Engineer: The target is a glutaredoxin domain-containing protein from Protostomia, possibly just one domain of it: MGGAKDFVDGLINNRKVVVFSKSQCSYCHKAKAVLEGQQIKPGAMEWVDIDGRPDCSEIQDYMKVLTGARSVPRVFINGKFFGGGDDTVAASKNGKLAQLLKEAQAV

Our antibody Fv starts as: VH: EVKLVESGGGLVAPGGSLKLSCAASGFSFSYFRMSWVRQTPEKRLEWVAYIMGSGDWTYYPDTVKGRFTISRDNAKNTLYLQMSSLKSEDTAIYYCIRERILSKYWGQGTTLTVSS VL: DVLMTQTPLSLPVSLGDQASISCRSSQTLSGYWLLIQLEWYLQKPGQSPKLLIYRASIRASGVPDRFSGSGSGTDFTLKISRVEAEDLGVYYCFQDSYSNYTFGGGTKLEIK

Predicted starting complex, target first:
């Protein structure tokens, strides 16, 4: 847990947008398409596929602590939990995602 | 075991400059966003800057933008605040802060007094 | 900038009283269901502020259950069900829902 916790915290605090994902996750692919359409600044987003990592389960345990769920995607903006795949798609449609990214200076 | 120790405060004339330091230990310094928050003599708390773990992104409110520069030396585990064009309104206790998603760790503070 | 207005500025109490402190923001802080980034801090004399409540309603580790936070949108409340001597000090609300982070002006909880 300590190593996974440090890995997650280090990413969230070093990028404006961080997504924890699995390679075969359809909601993850939808979230990625939505975020890539937002003109995020180069270097401001980190996309992390966790399914190939030996600490995948520990990362998901920490996601449950931070967000209430182990599921992917888990989207963090400006060091805060934003939502999952459905949340990201809905926020794109209602303009809240663009507003938050502007406030975070990620665009 | 986390430690944040601020230093470099003192008495400065208006228009002067001063550099604050915050020595960090007990955690992987470069993994964490760091901030400076100040507390005025009237006990108001004001956020004055933050910097991402890598140092690549910084933020300043309009009150200090152009006068204050936050920086970090990850090899020395040290956060800095370079202040210039100081005003009496900048008189405050300055706290160094390690940000974590569910919490913030505050240092003990160092005092800047801007007075003629 | 998001203006955070706290009331009252001073709250005199007797030990054992219930206390209620209000914080109102000039812009909504609840635009996203998991991004209500409203915190409450207590600063005791001679100490740095300590976190009491995050995400408007969740108690930080080690904070007694007599503290509770509530609210959404622009209106937030901190309640202390039975004030103890260790609760005296200045309470601040704080928002980081927007990139320009701001604190409330503080509420001093003190003995009558």
């Amino acid at each position: 847990m300590g190593g996974a916790k440090d890995f997650v915290d280090g990413l969230i605090n070093n990028r404006k947008v961080v997504v924890f994902s699995k390679s075969q996750c359809s909601y993850c692919h939808k979230a990625k398409a939505v975020l890539e359409g937002q003109q995020i600044k180069p270097g401001a987003m980190e996309w992390v596929d966790i399914d190939g990592r030996p600490d995948c389960s520990e990362i998901q345990d920490y996601m449950k602590v931070l967000t209430g769920a182990r599921s992917v995607p888990r989207v963090f903006i400006n060091g805060k939990f934003f939502g999952g795949g459905d949340d990201t798609v809905a926020a794109s449609k209602n303009g809240k995602l663009a507003q938050l990214l502007k406030e975070a200076q990620a665009v | 075991e986390v430690k944040l120790v601020e230093s470099g405060g003192g008495l400065v004339a208006p228009g002067g400059s001063l550099k604050l330091s915050c020595a960090a230990s007990g955690f992987s310094f470069s993994y964490f966003r760091m901030s400076w928050v100040r507390q005025t003599p009237e006990k108001r708390l004001e956020w004055v800057a933050y910097i991402m773990g890598s140092g690549d992104w910084t933020y300043y409110p309009d009150t200090v933008k152009g006068r204050f520069t936050i920086s970090r030396d990850n090899a020395k585990n040290t956060l800095y605040l370079q202040m210039s064009s100081l005003k009496s309104e900048d008189t405050a206790i300055y706290y160094c802060i390690r940000e974590r998603i569910l919490s913030k760790y505050w240092g003990q503070g160092t005092t800047l007094t801007v007075s003629s | 900038d998001v203006l955070m207005t706290q009331t009252p500025l001073s709250l005199p109490v007797s030990l054992g009283d219930q206390a209620s402190i209000s914080c109102r923001s000039s812009q909504t802080l609840s635009g996203y269901w998991l991004l209500i980034q409203l915190e409450w801090y207590l600063q005791k004399p001679g100490q740095s502020p300590k976190l009491l409540i995050y995400r408007a309603s969740i108690r930080a580790s080690g904070v007694p259950d007599r503290f509770s936070g509530s609210g959404s949108g622009t209106d937030f409340t901190l309640k202390i069900s039975r004030v103890e001597a260790e609760d005296l000090g200045v309470y601040y609300c704080f928002q980081d829902s927007y990139s320009n982070y701001t604190f409330g002006g503080g509420t001093k909880l003190e003995i009558k």

Where does it sit?

Analyst: On a patch of helices, strands and loops, with the heavy chain around target Asp6 to Lys16 and the light chain around target Lys80, Phe81 and Leu100. Structures and binding effects alike are computed, not measured. Each chain is numbered sequentially; residues labelled heavy or light are the binder's, and the rest are the target's.

Engineer: Could heavy Y31R + light L35F cost the binder some grip?

Analyst: No, the predicted grip tightens, making this the running best. In CDR-H1, heavy Arg31 hydrogen-bonds to the backbone of Asp6, a residue the tyrosine packed against. Light Phe35 keeps leucine's contact with Phe81 and also reaches Thr67. Either replacement could be responsible.

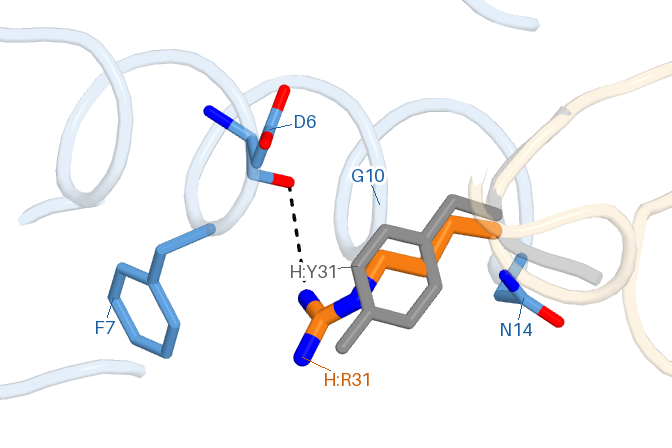
Heavy Y31R near target Asp6 and Gly10, with the old side chain gray, the new one orange and target residues blue. Only one of the repeated predictions is pictured each time, with dashes for its possible hydrogen bonds; some don't hold up in repeat predictions, and the text doesn't count them.

Engineer: Will heavy F32N let the binder engage more strongly?

Analyst: No, about as strongly in the prediction, so we keep phenylalanine. It only grazes Asp9 and Asn13, and asparagine grazes Asn13, so little seems at stake in this pose.

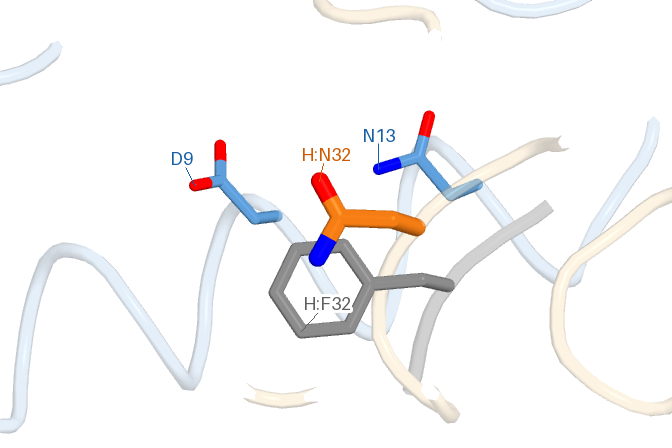
Heavy F32N near target Asp9 and Asn13.

Engineer: Does heavy S54I bring stronger binding than the running best?

Analyst: No, predicted binding matches it, and serine stays. Both residues hydrogen-bond to Asn14 through their CDR-H2 backbone, which probably makes the side chain secondary.

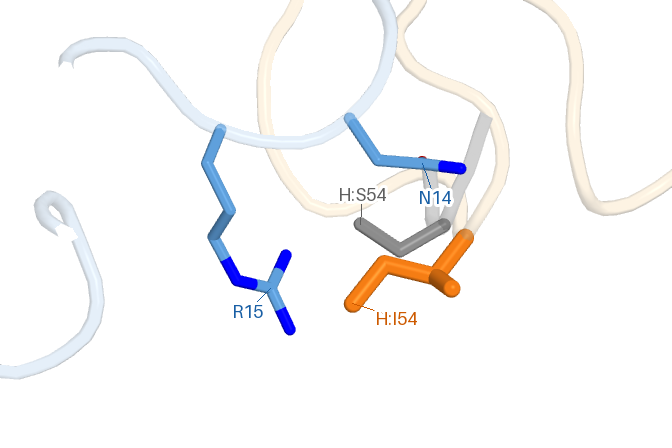
Heavy S54I near target Asn14 and Arg15.

Engineer: Consider light L34D. Does it raise, lower or preserve binding?

Analyst: It lowers predicted binding. Aspartate touches Phe81 as leucine did, but brings a negative charge close to Asp87, where repulsion is likely. Light Trp33 also loses its Phe81 contact.

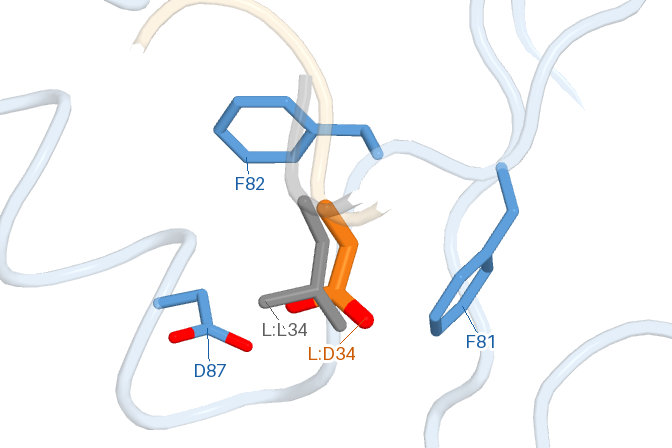
Light L34D near target Phe81 and Asp87.

Engineer: Could heavy I101A loosen the grip?

Analyst: No, the modelled grip tightens, and this becomes the running best. In CDR-H3, isoleucine touched Leu66, Phe76, Gly79 and Lys80; alanine keeps only Leu66. Heavy Phe32 now settles against Asp6, Asp9 and Gly10, while heavy Arg31 loses contacts. Less bulk may let the heavy chain seat better.

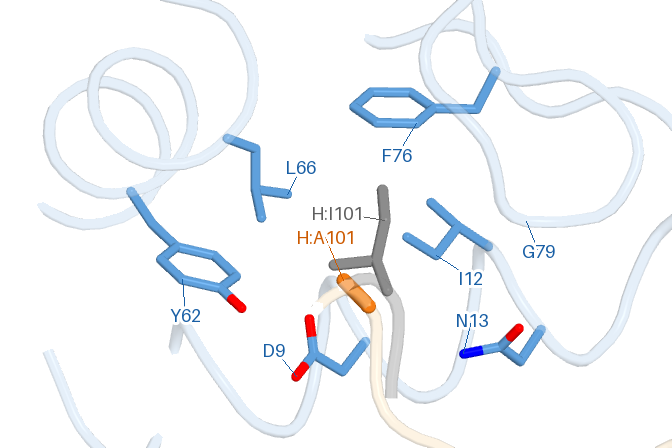
Heavy I101A near target Leu66, Phe76 and Gly79.

Engineer: Will heavy R100N + light Y101W make it engage more strongly?

Analyst: No, computed binding is about the same, so neither is kept. Heavy Arg100's salt bridges to Asp6 and Asp9 give way to asparagine's hydrogen bonds with Asp9 and Asn13, which may compensate. Light Tyr101 hardly reached the target, and tryptophan finds no lasting contact.

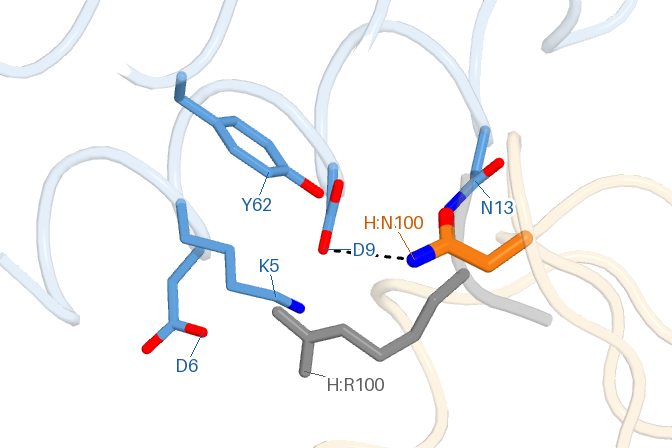
Heavy R100N near target Asp6, Asp9 and Asn13.

Engineer: Does heavy R100Q bring stronger binding?

Analyst: No, predicted binding weakens. Glutamine also gives up the salt bridges, but merely brushes Lys5, Asp9 and Asn13. Losing them appears costly when no hydrogen bonds take their place.

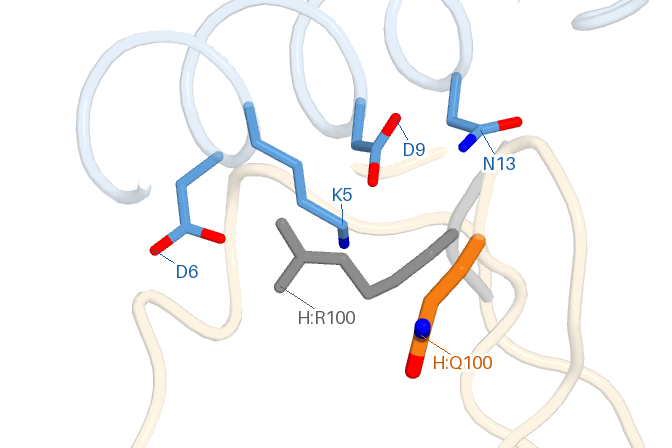
Heavy R100Q near target Lys5, Asp6, Asp9 and Asn13.

Engineer: Consider heavy G55E. Is binding raised, lowered or preserved?

Analyst: Preserved, as modelled, and glycine stays. Neither residue keeps a contact with the target, so the added charge apparently has no partner.

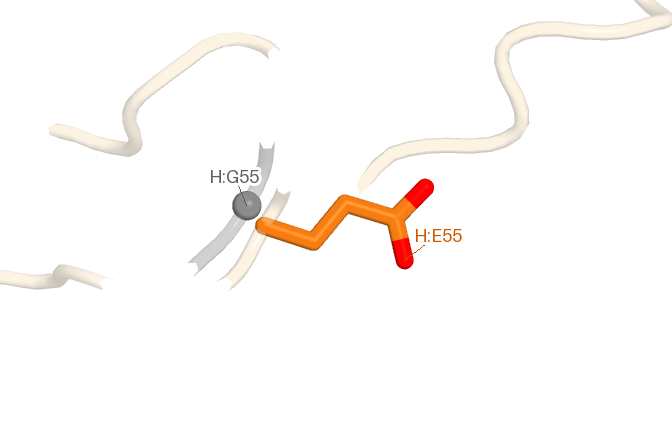
Heavy G55E, with no target residue close enough to draw.

Engineer: Could light F35V + light S97W cost some grip?

Analyst: Yes, the predicted grip loosens. Light Val35 loses Thr67 and scarcely reaches Phe81. In CDR-L3, light Trp97 rests on Lys80, where serine had no steady contact. Losing the aromatic ring plausibly hurts, though this variant cannot separate the two effects.

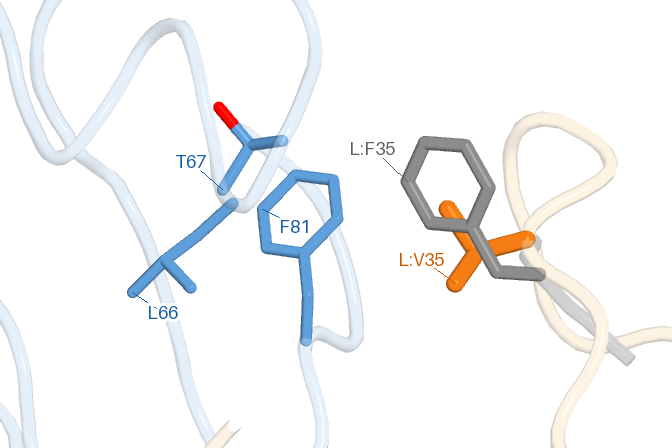
Light F35V near target Thr67 and Phe81.

Engineer: Will heavy Y59I let it engage more strongly?

Analyst: No, less strongly in the prediction. Isoleucine packs against Gln105, which tyrosine only skimmed, while neighbouring contacts are both gained and lost. The contacts don't clearly explain the drop.

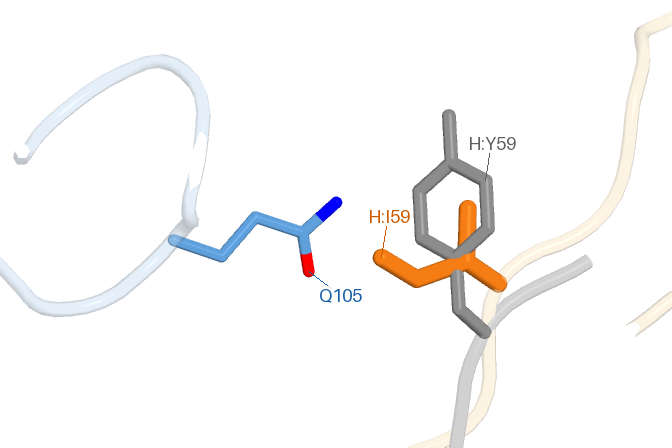
Heavy Y59I near target Gln105.

Engineer: Does light Y32F + light Q37E bring stronger binding?

Analyst: No, computed binding matches the running best, which stands. In CDR-L1, light Phe32 keeps Gln99 and Leu100 and adds Glu103, suggesting the hydroxyl is dispensable. Light Glu37 lies against Lys80 as glutamine did, without forming a salt bridge of its own.

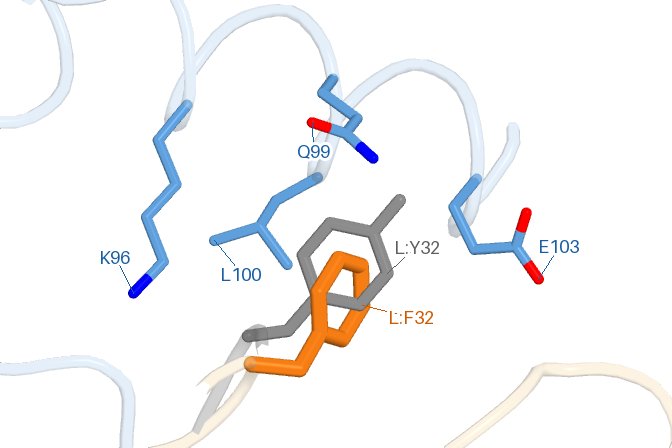
Light Y32F near target Gln99, Leu100 and Glu103.

Engineer: Consider heavy R31K + F32D + Y59P + R100G. What happens to binding?

Analyst: It is predicted to fall. Heavy Lys31 makes closer contact than arginine did, touching Asp9 and Gly10, but heavy Asp32 swaps ring packing for a like charge beside Asp9. Heavy Gly100 forfeits the salt bridges, and heavy Pro59 loses the faint Gln105 contact. The charge changes facing these aspartates are plausible causes, though none is isolated.

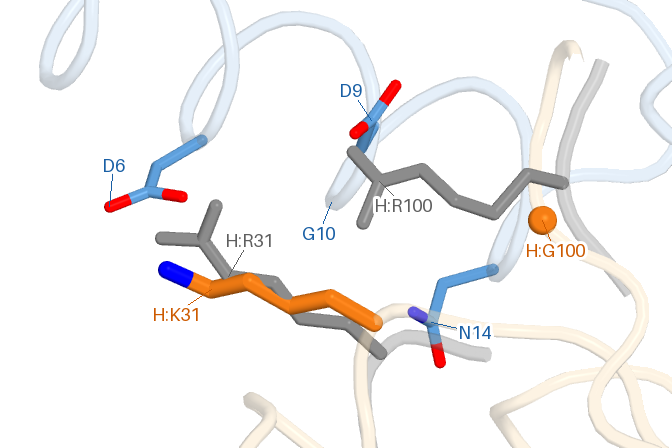
Heavy R31K and R100G near target Asp6, Asp9 and Gly10, with the old binder laid onto the new pose.

Engineer: Could heavy R31Y + heavy R100N + light W33S + light S97L cost some grip?

Analyst: Yes, the predicted grip loosens sharply. Light Trp33 lay against Ile77, Lys80, Phe81, Phe82 and Leu100; serine touches only Asp87. Heavy Asn100 lacks the salt bridges and now only grazes Asp9 and Asn13. Heavy Tyr31 regains its original contacts, and light Leu97, like serine, holds none. Uncovering that largely hydrophobic patch is a likely cause, but the replacements may share the blame.

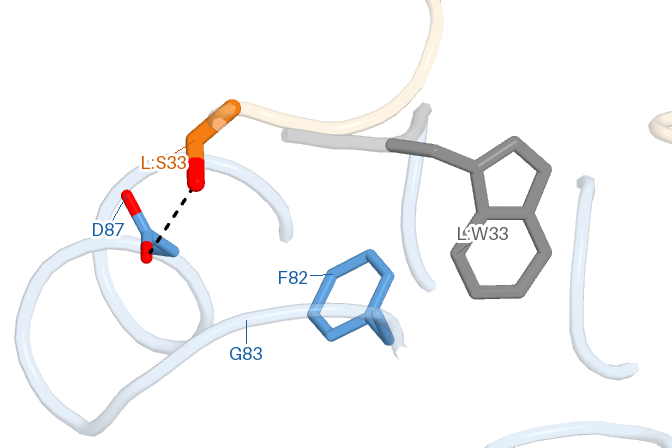
Light W33S near target Phe82, Gly83 and Asp87, with the old binder laid onto the new pose.

Engineer: Will light L34G let it engage more strongly?

Analyst: No, about as strongly by computation, so leucine stays. Glycine trades packing on Phe81 for backbone hydrogen bonds with Phe81 and Phe82. Light Trp33 again loses Phe81, so aspartate's earlier penalty looks more like a matter of charge than of lost packing.

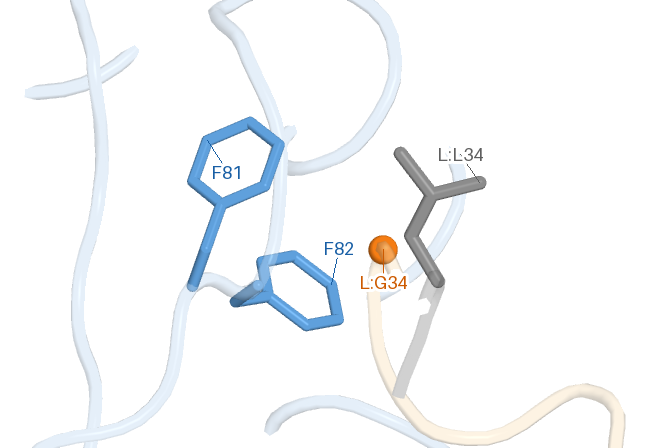
Light L34G near target Phe81 and Phe82.

Engineer: Does heavy A101Y bring stronger binding?

Analyst: No, modelled binding weakens. Tyrosine keeps Leu66, adds Phe76, Lys80 and Phe81, and hydrogen-bonds to Phe81's backbone. Yet heavy Phe32 loses Asp6 and Gly10, and heavy Arg33 loses its bond to Asn13. As with isoleucine, bulk here seems to compromise the fit nearby.

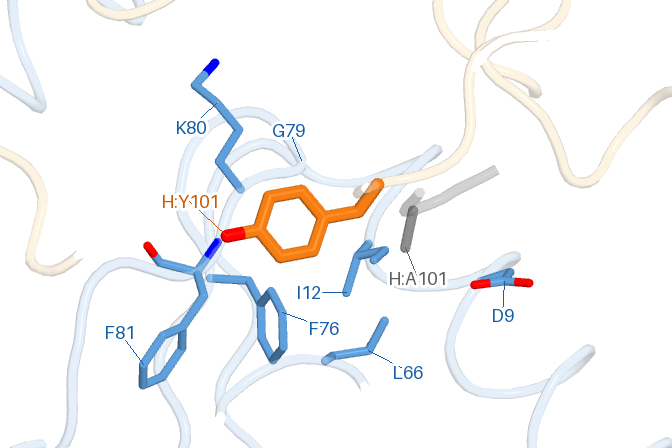
Heavy A101Y near target Leu66, Phe76, Lys80 and Phe81.

Engineer: Consider heavy R33G. Does it raise, lower or preserve binding?

Analyst: It lowers predicted binding greatly. Arginine hydrogen-bonds to Asn13 and Asn78, whereas glycine hardly reaches Asn13, and heavy Phe32 loses its packing too. Those bonds evidently outweigh any repulsion between the arginine and Lys80.

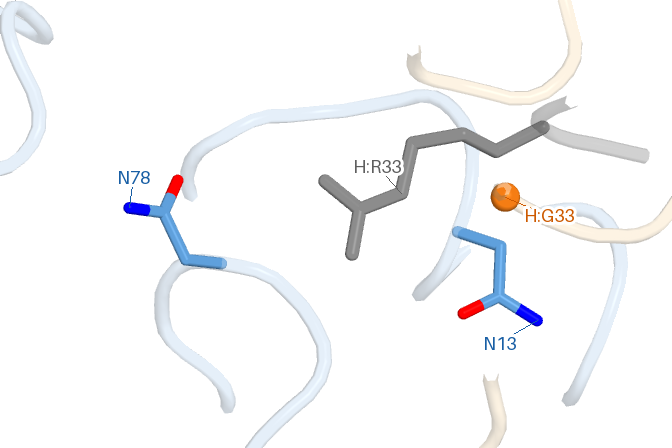
Heavy R33G near target Asn13 and Asn78.

Engineer: Could heavy M52Y + light G31K + light Q37Y + light D96W cost some grip?

Analyst: No, the predicted grip tightens, and all four are kept. Heavy Tyr52 retains methionine's packing from Asn14 to Lys16, adds Asn13 and hydrogen-bonds to Asn78. Light Tyr37 stays on Lys80 and adds a bond to Phe81's backbone. Light Trp96 adds packing on Gly79 and Lys80, while light Lys31 keeps glycine's backbone bond to Lys96. The aromatics may help by covering more surface, but none can be credited alone.

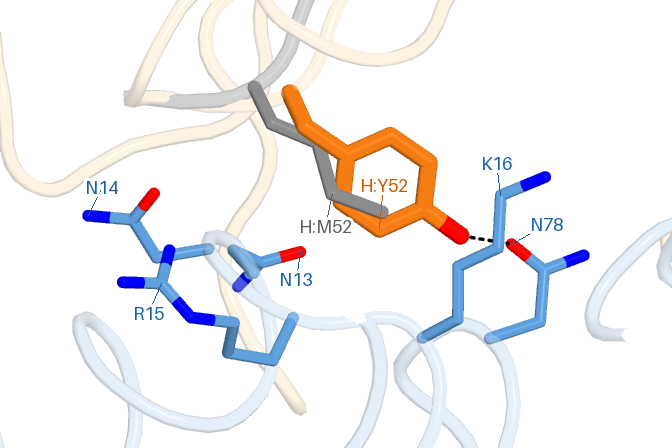
Heavy M52Y near target Asn13, Asn14, Arg15, Lys16 and Asn78.

Engineer: Which design is best overall?

Analyst: That one, with a confidently modelled interface and far stronger predicted binding than the start. It carries heavy Y31R + M52Y + I101A and light G31K + L35F + Q37Y + D96W: VH: EVKLVESGGGLVAPGGSLKLSCAASGFSFSRFRMSWVRQTPEKRLEWVAYIYGSGDWTYYPDTVKGRFTISRDNAKNTLYLQMSSLKSEDTAIYYCIRERALSKYWGQGTTLTVSS VL: DVLMTQTPLSLPVSLGDQASISCRSSQTLSKYWLFIYLEWYLQKPGQSPKLLIYRASIRASGVPDRFSGSGSGTDFTLKISRVEAEDLGVYYCFQWSYSNYTFGGGTKLEIK

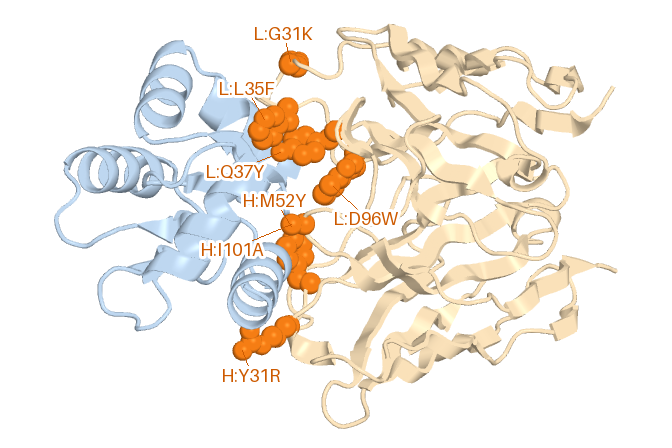
The final complex, with the target pale blue, the binder pale orange and side chains differing from the start as orange spheres.

Engineer: So what does this target want from a binder?

Analyst: The predictions favor arginine at heavy 33 to bond with Asn78, arginine at heavy 100 to pair with Asp6 and Asp9, and a small residue at heavy 101 beside Leu66. With less certainty, since these changed in groups, they favor aromatics at light 33, 35, 37 and 96 around Lys80 and Phe81, and tyrosine at heavy 52 along Asn13 to Lys16. Heavy 54 and 55 appear tolerant.

They disfavor bulk at heavy 101, isoleucine for heavy Tyr59, and stripping away heavy Arg33 or, probably, light Trp33. They also argue against acidic side chains facing target aspartates, as at light 34 and possibly heavy 32, and against dropping heavy Arg100's salt bridges without other bonds to replace them.